# Substitutions in a minibinder against an Sm domain-containing protein

The target was an Sm domain-containing protein from Paenibacillus.

Target sequence: MLDQQQSTQPTFDQNMFLNTLRKKRTKCTVITVNGVQIKGTIGAFDKYVIVLQDSFGKQHTLYKSALSTIIPEFPVDLHPSSASQ

Starting binder sequence: SKAGNVFKYALQFFKELKKQGIDIEDKDEAVKELKKYLKENGVKTTLSDEILKKHIPLAKEALKKGNYYVFN

Predicted complex (target, then binder):
């Protein structure tokens, strides 16, 4: 009943995920906790902040504490250990 | 706080339904059931039904792709 806490998601940490998106310039939809959707690519990030660059060339500096979810437009090429699932 | 991340709970809710083989196609019914799930989990939200309804196709698509990251 409580034995399997769901984790639907990558076996890697946040930094690996964000850095892969940044390096590959993968387009993402970012959802904030108040329900706003912002589309763009990750230009930079650190422990507290993500900088998202939209298609108009504007940069959005977003505190991670205000974010709910990042949804990449394409499957992210993660570590090879996840490739055969 | 757990109450501030509604989309996270939407993902959890639809993931549980998918495990049970349940797909609620009607968006109004899906919002109703999602709100019931949120209440059962002690999640308070100020998001309107309109915003919650927009979350549903995004949550379902994210689960179908299996390709998303949830913040705490």
């Amino acid at each position: 009943m409580l034995d399997q806490q769901q984790s639907t998601q990558p076996t890697f940490d946040q930094n690996m995920f964000l850095n892969t998106l940044r390096k590959k310039r993968t387009k993402c939809t970012v959802i904030t906790v108040n329900g706003v959707q912002i589309k763009g690519t990750i230009g930079a990030f650190d422990k507290y902040v993500i900088v998202l660059q939209d298609s108009f060339g504007k940069q959005h500096t977003l505190y991670k504490s205000a974010l709910s979810t990042i949804i990449p437009e394409f499957p992210v090429d993660l570590h090879p250990s996840s490739a055969s699932q | 706080s757990k109450a501030g991340n509604v989309f996270k709970y939407a993902l959890q809710f639809f993931k549980e339904l998918k495990k049970q083989g349940i797909d609620i196609e009607d968006k109004d019914e899906a919002v109703k059931e999602l709100k019931k799930y949120l209440k059962e989990n002690g999640v308070k939200t100020t998001l309107s039904d309109e915003i919650l309804k927009k979350h549903i196709p995004l949550a379902k698509e994210a689960l179908k792709k299996g390709n998303y990251y949830v913040f705490n």

Every structure and binding outcome here was computed rather than measured.

## F7Y/L47A/L58F

The predicted effect of F7Y/L47A/L58F on binding was strongly unfavorable, and the starting design was kept. In that design, binder Phe7 in helix 1 lay against target Ile31, Thr69 and Ile71, loop residue Leu47 met target Asn34, and Leu58 in helix 3 met target Gln37. The variant could not be placed reliably on the target. A new hydroxyl at position 7 may have suited its largely nonpolar surroundings poorly, but any of the substitutions could have contributed.

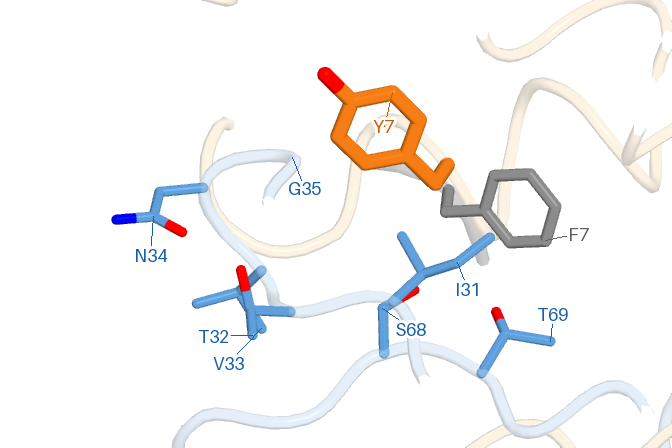
Binder F7Y near target Ile31 and Thr69, with the old side chain gray, the new one orange and target residues blue. The close-ups each come from a single predicted structure, whose polar contacts are dashed; the text counts only contacts that most of the models share.

## N5H/F7L

With N5H/F7L, the binder's predicted hold was looser, and the pair was dropped. Binder loop residue Asn5 had hydrogen-bonded to target Ser68. No dependable bound structure emerged, but histidine might have disturbed that bond, and leucine might have covered target Ile31 and Ile71 less fully than phenylalanine.

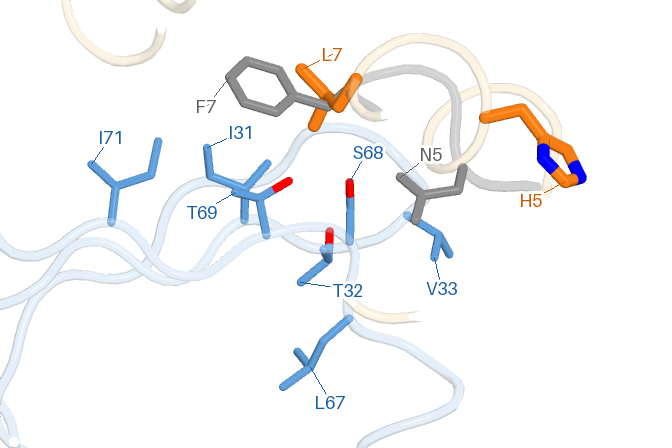
Binder N5H/F7L with target Ile31, Ser68, Thr69 and Ile71.

## G4L/V70A

Under G4L/V70A, the modelled interface became weaker, so the starting design stayed. Both binder residues sat in loops, Gly4 grazing target Val33 and Val70 grazing target Ser68 and Thr69. Such slight contacts did not explain the loss, and the variant's placement was uncertain.

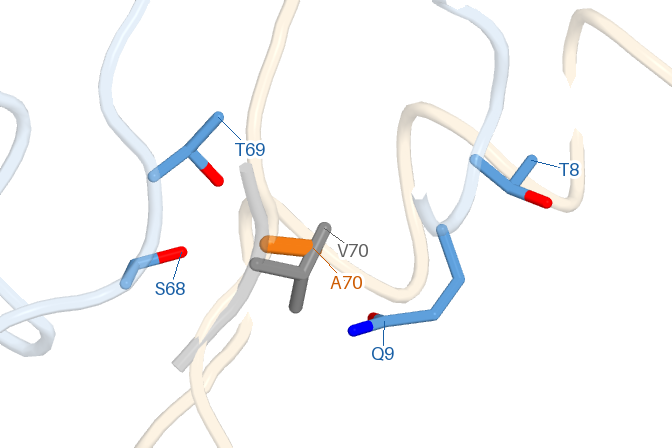
Binder V70A beside target Ser68 and Thr69.

## A3P/V70T

For predicted binding, A3P/V70T was beneficial, and this variant became the best design so far. Binder loop position 3 had no consistent target contact before or after, and Thr70 brushed target Ser68 and Thr69 as valine had. The contacts left the gain unexplained. Proline may have stiffened the loop, or threonine, similar to valine in shape but polar, may have suited the interface edge.

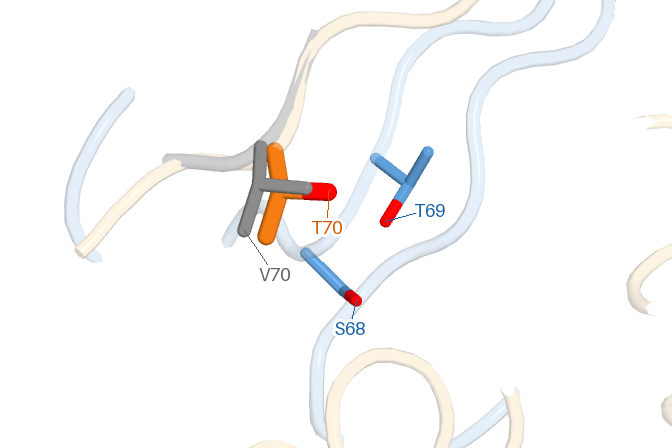
Binder V70T beside target Ser68 and Thr69.

## N67I/Y69F

The N67I/Y69F change was about neutral for predicted binding and was not carried forward. Binder loop residue Asn67 had rested on target Pro72 and Pro75 and hydrogen-bonded to the backbone of target Phe74; isoleucine met target Val76 instead. Binder Phe69 lost tyrosine's hydrogen bond to target Gln14 but kept the packing against target Gln14 and Phe17 and the backbone pairing with target Ile70. A new hydrogen bond from binder Thr70 to target Thr69 may have helped offset the losses.

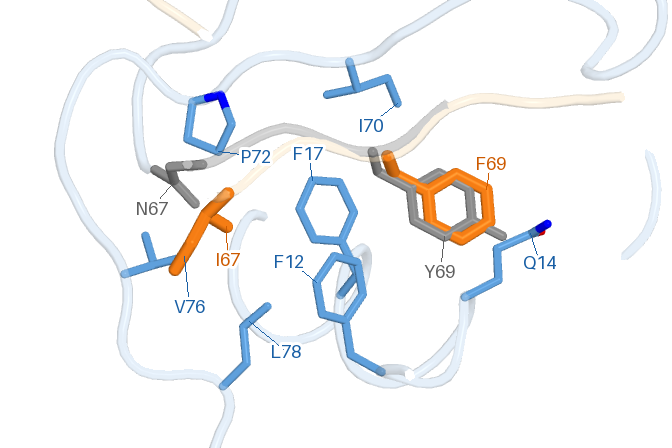
Binder N67I/Y69F with target Gln14, Phe17, Ile70, Pro72 and Val76.

## F7Y/Y68F

The computed effect of F7Y/Y68F was very unfavorable for binding, and neither substitution was kept. Binder Phe7 and loop residue Tyr68 had both covered Thr69 and Ile71 on a target strand. Adding a hydroxyl to one ring and removing it from the other left no trustworthy bound arrangement. This second large loss involving F7Y cast suspicion on it without isolating it.

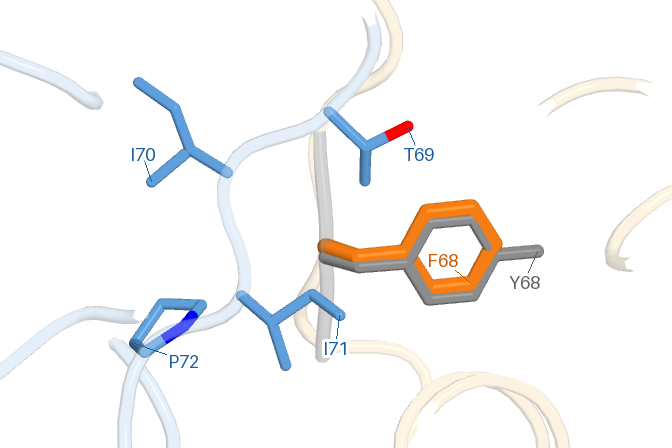
Binder Y68F near target Thr69 and Ile71.

## L47T/H55Y

L47T/H55Y loosened the binder's predicted grip and was set aside. Binder Leu47 had leaned on target Asn34 and Gly35, whereas the shorter threonine made no lasting contact. In binder helix 3, Tyr55 still touched target Gly35 but lacked histidine's hydrogen bond to target Gln37. Either loss could have mattered.

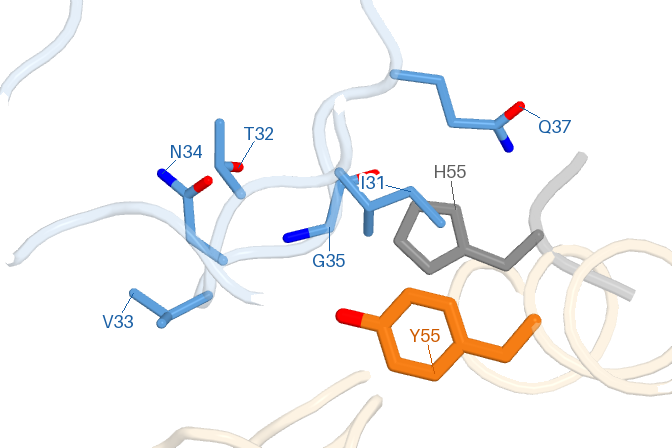
Binder H55Y near target Gly35 and Gln37.

## K8R/A62Q

Under K8R/A62Q, the interface was predicted to be much weaker, and the variant was discarded. Binder Lys8 in helix 1 had only skimmed target Ser68, while Ala62 in helix 3 sat against target Ile71. Glutamine may have been too large for a space that suited a methyl group, although the complex was too uncertain to show this.

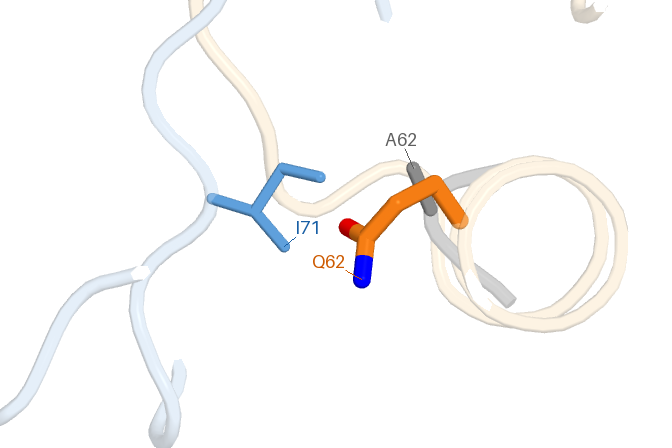
Binder A62Q beside target Ile71.

## N67I/T70K

For modelled binding, N67I/T70K was very harmful and was not retained. Binder Ile67 still lay on target Pro72 and Pro75 but lost the hydrogen bond to the backbone of target Phe74. Binder Lys70 only grazed target Asp3, Ser68 and Thr69. Since N67I had been tolerated alongside Y69F, lysine was the likelier cause, perhaps because beta-branched threonine better supported an extended backbone.

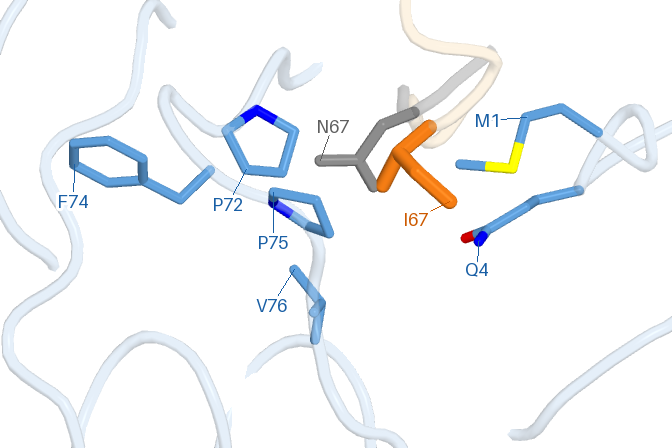
Binder N67I with target Pro72, Phe74, Pro75 and Val76.

## F7Q/K54Y

The F7Q/K54Y change hurt predicted binding badly and was dropped. Binder Lys54 in helix 3 had scarcely reached target Gln37, whereas Phe7 had covered target Ile31, Thr69 and Ile71. Polar glutamine was plausibly a poor replacement for that ring, though the variant gave no reliable structure to inspect.

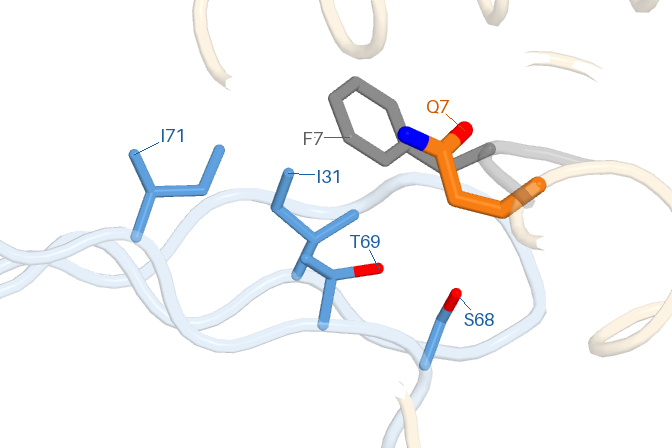
Binder F7Q with target Ile31, Thr69 and Ile71.

## L47I/Y68V

The expected effect of L47I/Y68V on binding was unfavorable, leaving the best design so far unchanged. Binder Ile47 kept contact with target Asn34 but lost target Gly35. Binder Val68 only brushed the strand that tyrosine had covered, suggesting that it was too short. Elsewhere, binder Tyr69 gained contact with target Phe12, while binder Asn5 lost its hydrogen bond to target Ser68.

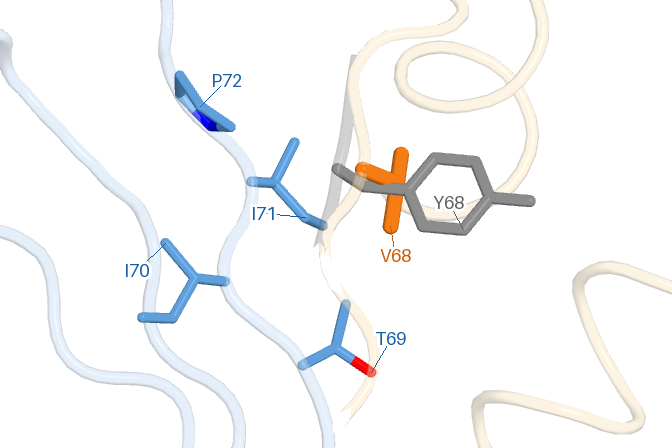
Binder Y68V beside target Thr69, Ile70 and Ile71.

## G4E/L34F

G4E/L34F tightened the binder's predicted hold, and this variant became the best design so far. Binder Glu4 grazed target Val33 as glycine had, and position 34 in helix 2 made no persistent target contact with either side chain. Binder Pro3 now settled against target Val33, while binder His55 lost its packing on target Gly35 and its hydrogen bond to target Gln37. The benefit may have been indirect, through loop shape or internal packing; the contacts did not settle this.

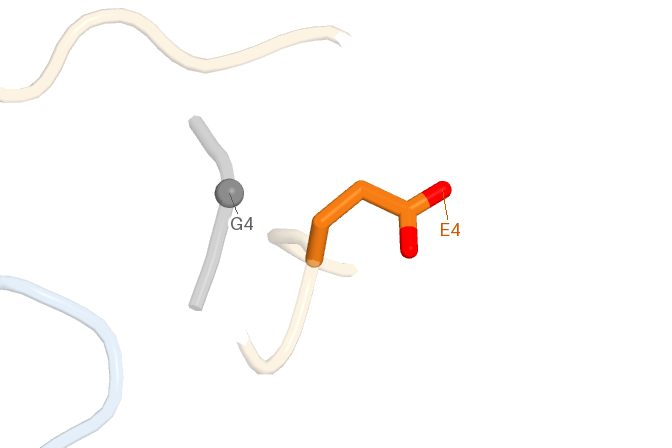
Binder G4E, with no target residue near enough to be drawn.

## H55T/G66S/Y68T

Under H55T/G66S/Y68T, the computed interface became far weaker, and the set was rejected. Binder Thr55, like the histidine before it, made only glancing contacts, and loop residue Ser66 just reached target Pro75. Binder Thr68 kept contact with target Ile71 but lost target Thr69.

The binder also shifted. Its Asn5 and Val6 engaged target Val33, and its Phe7 traded target Ile71 for Ser68. Binder Ile51 left target Gly35, and binder Lys65 lost its hydrogen bond to the backbone of target Glu73. Removing the ring at position 68 may have contributed to this slippage.

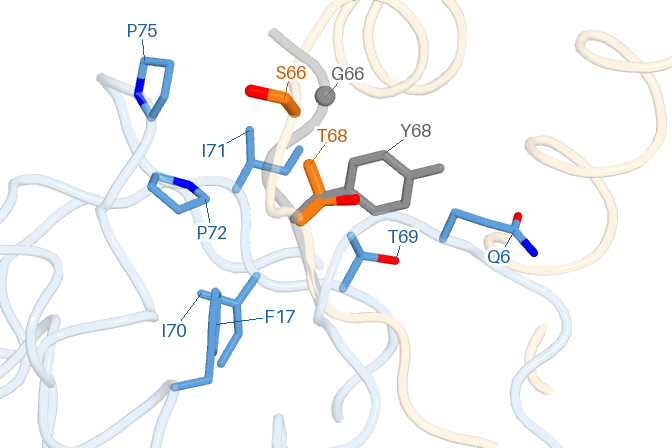
Binder G66S/Y68T with target Thr69, Ile71 and Pro75.

## N5Y/K18R/G66L

For predicted binding, N5Y/K18R/G66L was severely harmful and was not kept. Binder Lys18 in helix 1 and Gly66 had lacked stable target contacts, while Asn5 had hydrogen-bonded to target Ser68. The variant's binding geometry was unresolved. Tyrosine might have crowded the target serine, or leucine might have strained a loop that needed glycine's flexibility.

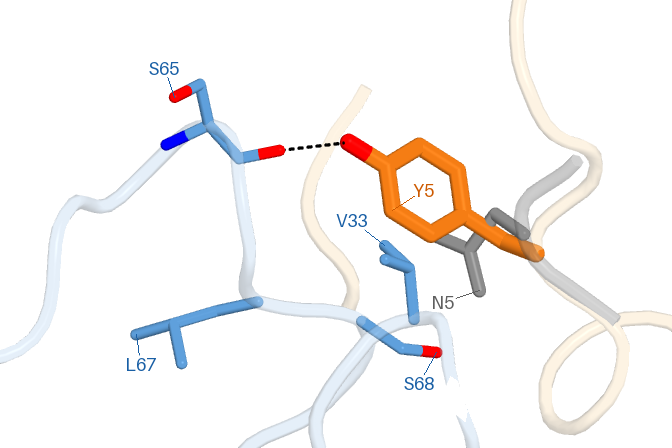
Binder N5Y near target Val33, Ser65, Leu67 and Ser68.

## N5Y/K15N

The N5Y/K15N change greatly hurt modelled binding and was discarded. Binder Lys15 in helix 1 had only brushed target Ser7 in the best design so far, and again no convincing complex formed. Similar losses with different partners pointed toward N5Y, although it was never tested alone.

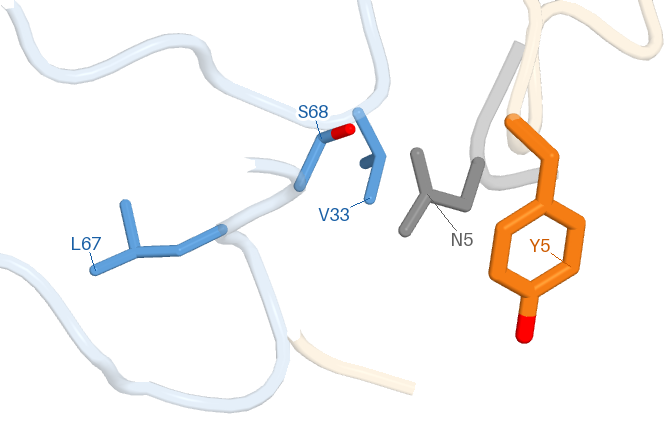
Binder N5Y beside target Val33, Leu67 and Ser68.

## Y68H/F71A

The predicted effect of Y68H/F71A was highly unfavorable, and the pair was dropped. Binder loop residue Phe71 had nestled among target Ile50, Lys64, Leu67, Ser68 and Ile70 while pairing its backbone with target Ser68. Alanine would be expected to give up most of that packing. However, the variant had no dependable placement, and histidine could also have weakened the contact of binder position 68 with target Thr69 and Ile71.

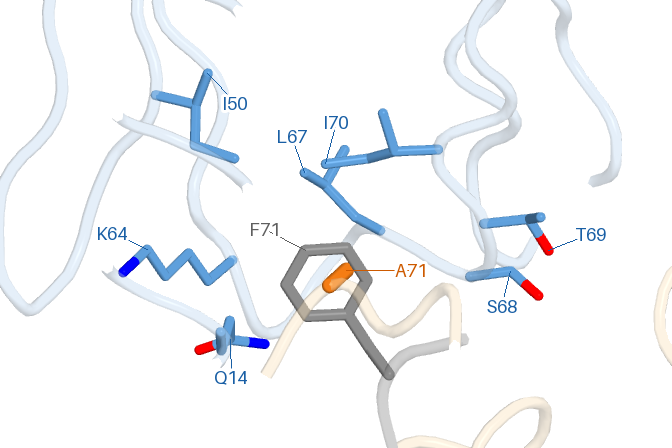
Binder F71A with target Ile50, Lys64, Leu67, Ser68 and Ile70.

## K32R/T45N/L58I

With K32R/T45N/L58I, the computed hold was tighter, making this variant the best design so far. Binder positions 32, in helix 2, and 45, in a loop, had no regular target contact before or after. Binder Ile58 lay against target Ile31 and Gln37, as leucine had. Binder His55 regained target Gly35, while binder Asn67 lost a hydrogen bond to the backbone of target Val76. Isoleucine's branching may have seated helix 3 better, but no single substitution could be credited.

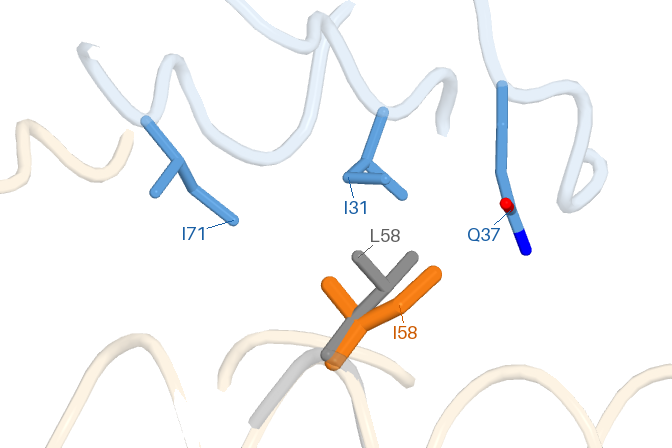
Binder L58I with target Ile31, Gln37 and Ile71.

## E29I/L47Y

Under E29I/L47Y, the predicted interface became much weaker, and neither substitution was retained. Binder position 29 in helix 2 remained without steady contact. Binder Tyr47 kept leucine's contact with target Asn34, added target Gly35, and hydrogen-bonded to the backbones of target Val33 and Gly35. Binder His55 also bonded to that glycine's backbone, while binder Ile51 lost its packing there. The added bonds did not explain the loss; displacement of binder Ile51 or an effect of E29I on the fold might have outweighed them.

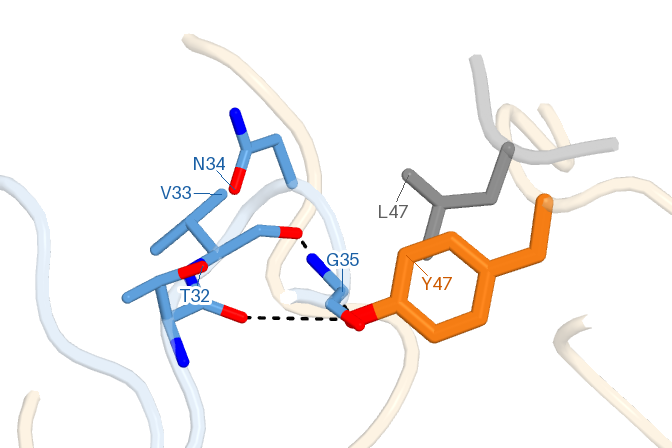
Binder L47Y near target Val33, Asn34 and Gly35.

## The final design

The overall best design carried A3P/G4E/K32R/L34F/T45N/L58I/V70T. It was predicted to bind far better than the start, and its interface was modelled with confidence.

Final binder sequence: SKPENVFKYALQFFKELKKQGIDIEDKDEAVREFKKYLKENGVKNTLSDEILKKHIPIAKEALKKGNYYTFN

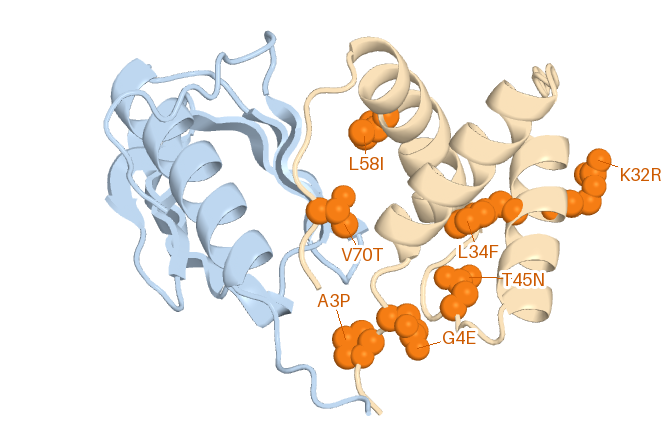
The whole final complex, with the target pale blue, the binder pale orange and side chains that differ from the start as orange spheres.

## What the predictions favored

The predictions favored a binder that paired its backbone with the target strand and covered the nearby surface with aromatic rings. Binder Tyr69 and Phe71 made the backbone bonds to target Ile70 and Ser68, placing their rings against target Phe17 and Ile50, respectively. Phenylalanine appeared tolerable at binder position 69. Binder Phe7 and Tyr68 covered target Thr69 and Ile71, and every variant that altered either fared worse, even with another aromatic residue.

Around this core, the favored binder had a small polar Asn5 at target Ser68, a compact Ala62 at target Ile71, and Lys65 bonding to the backbone of target Glu73. Its aliphatic Leu47, Ile51 and Ile58 lay along the target stretch from Ile31 to Gln37.

The predictions argued against bulk at binder positions 5 and 62, smaller side chains at 7, 68 and 71, added polarity at 7, lysine at 70 and replacement of Leu47, although each lesson was inferred from combined substitutions. Extra hydrogen bonds did not guarantee improvement. The predicted gains came from variants that preserved the aromatic core and made peripheral or conservative substitutions around it.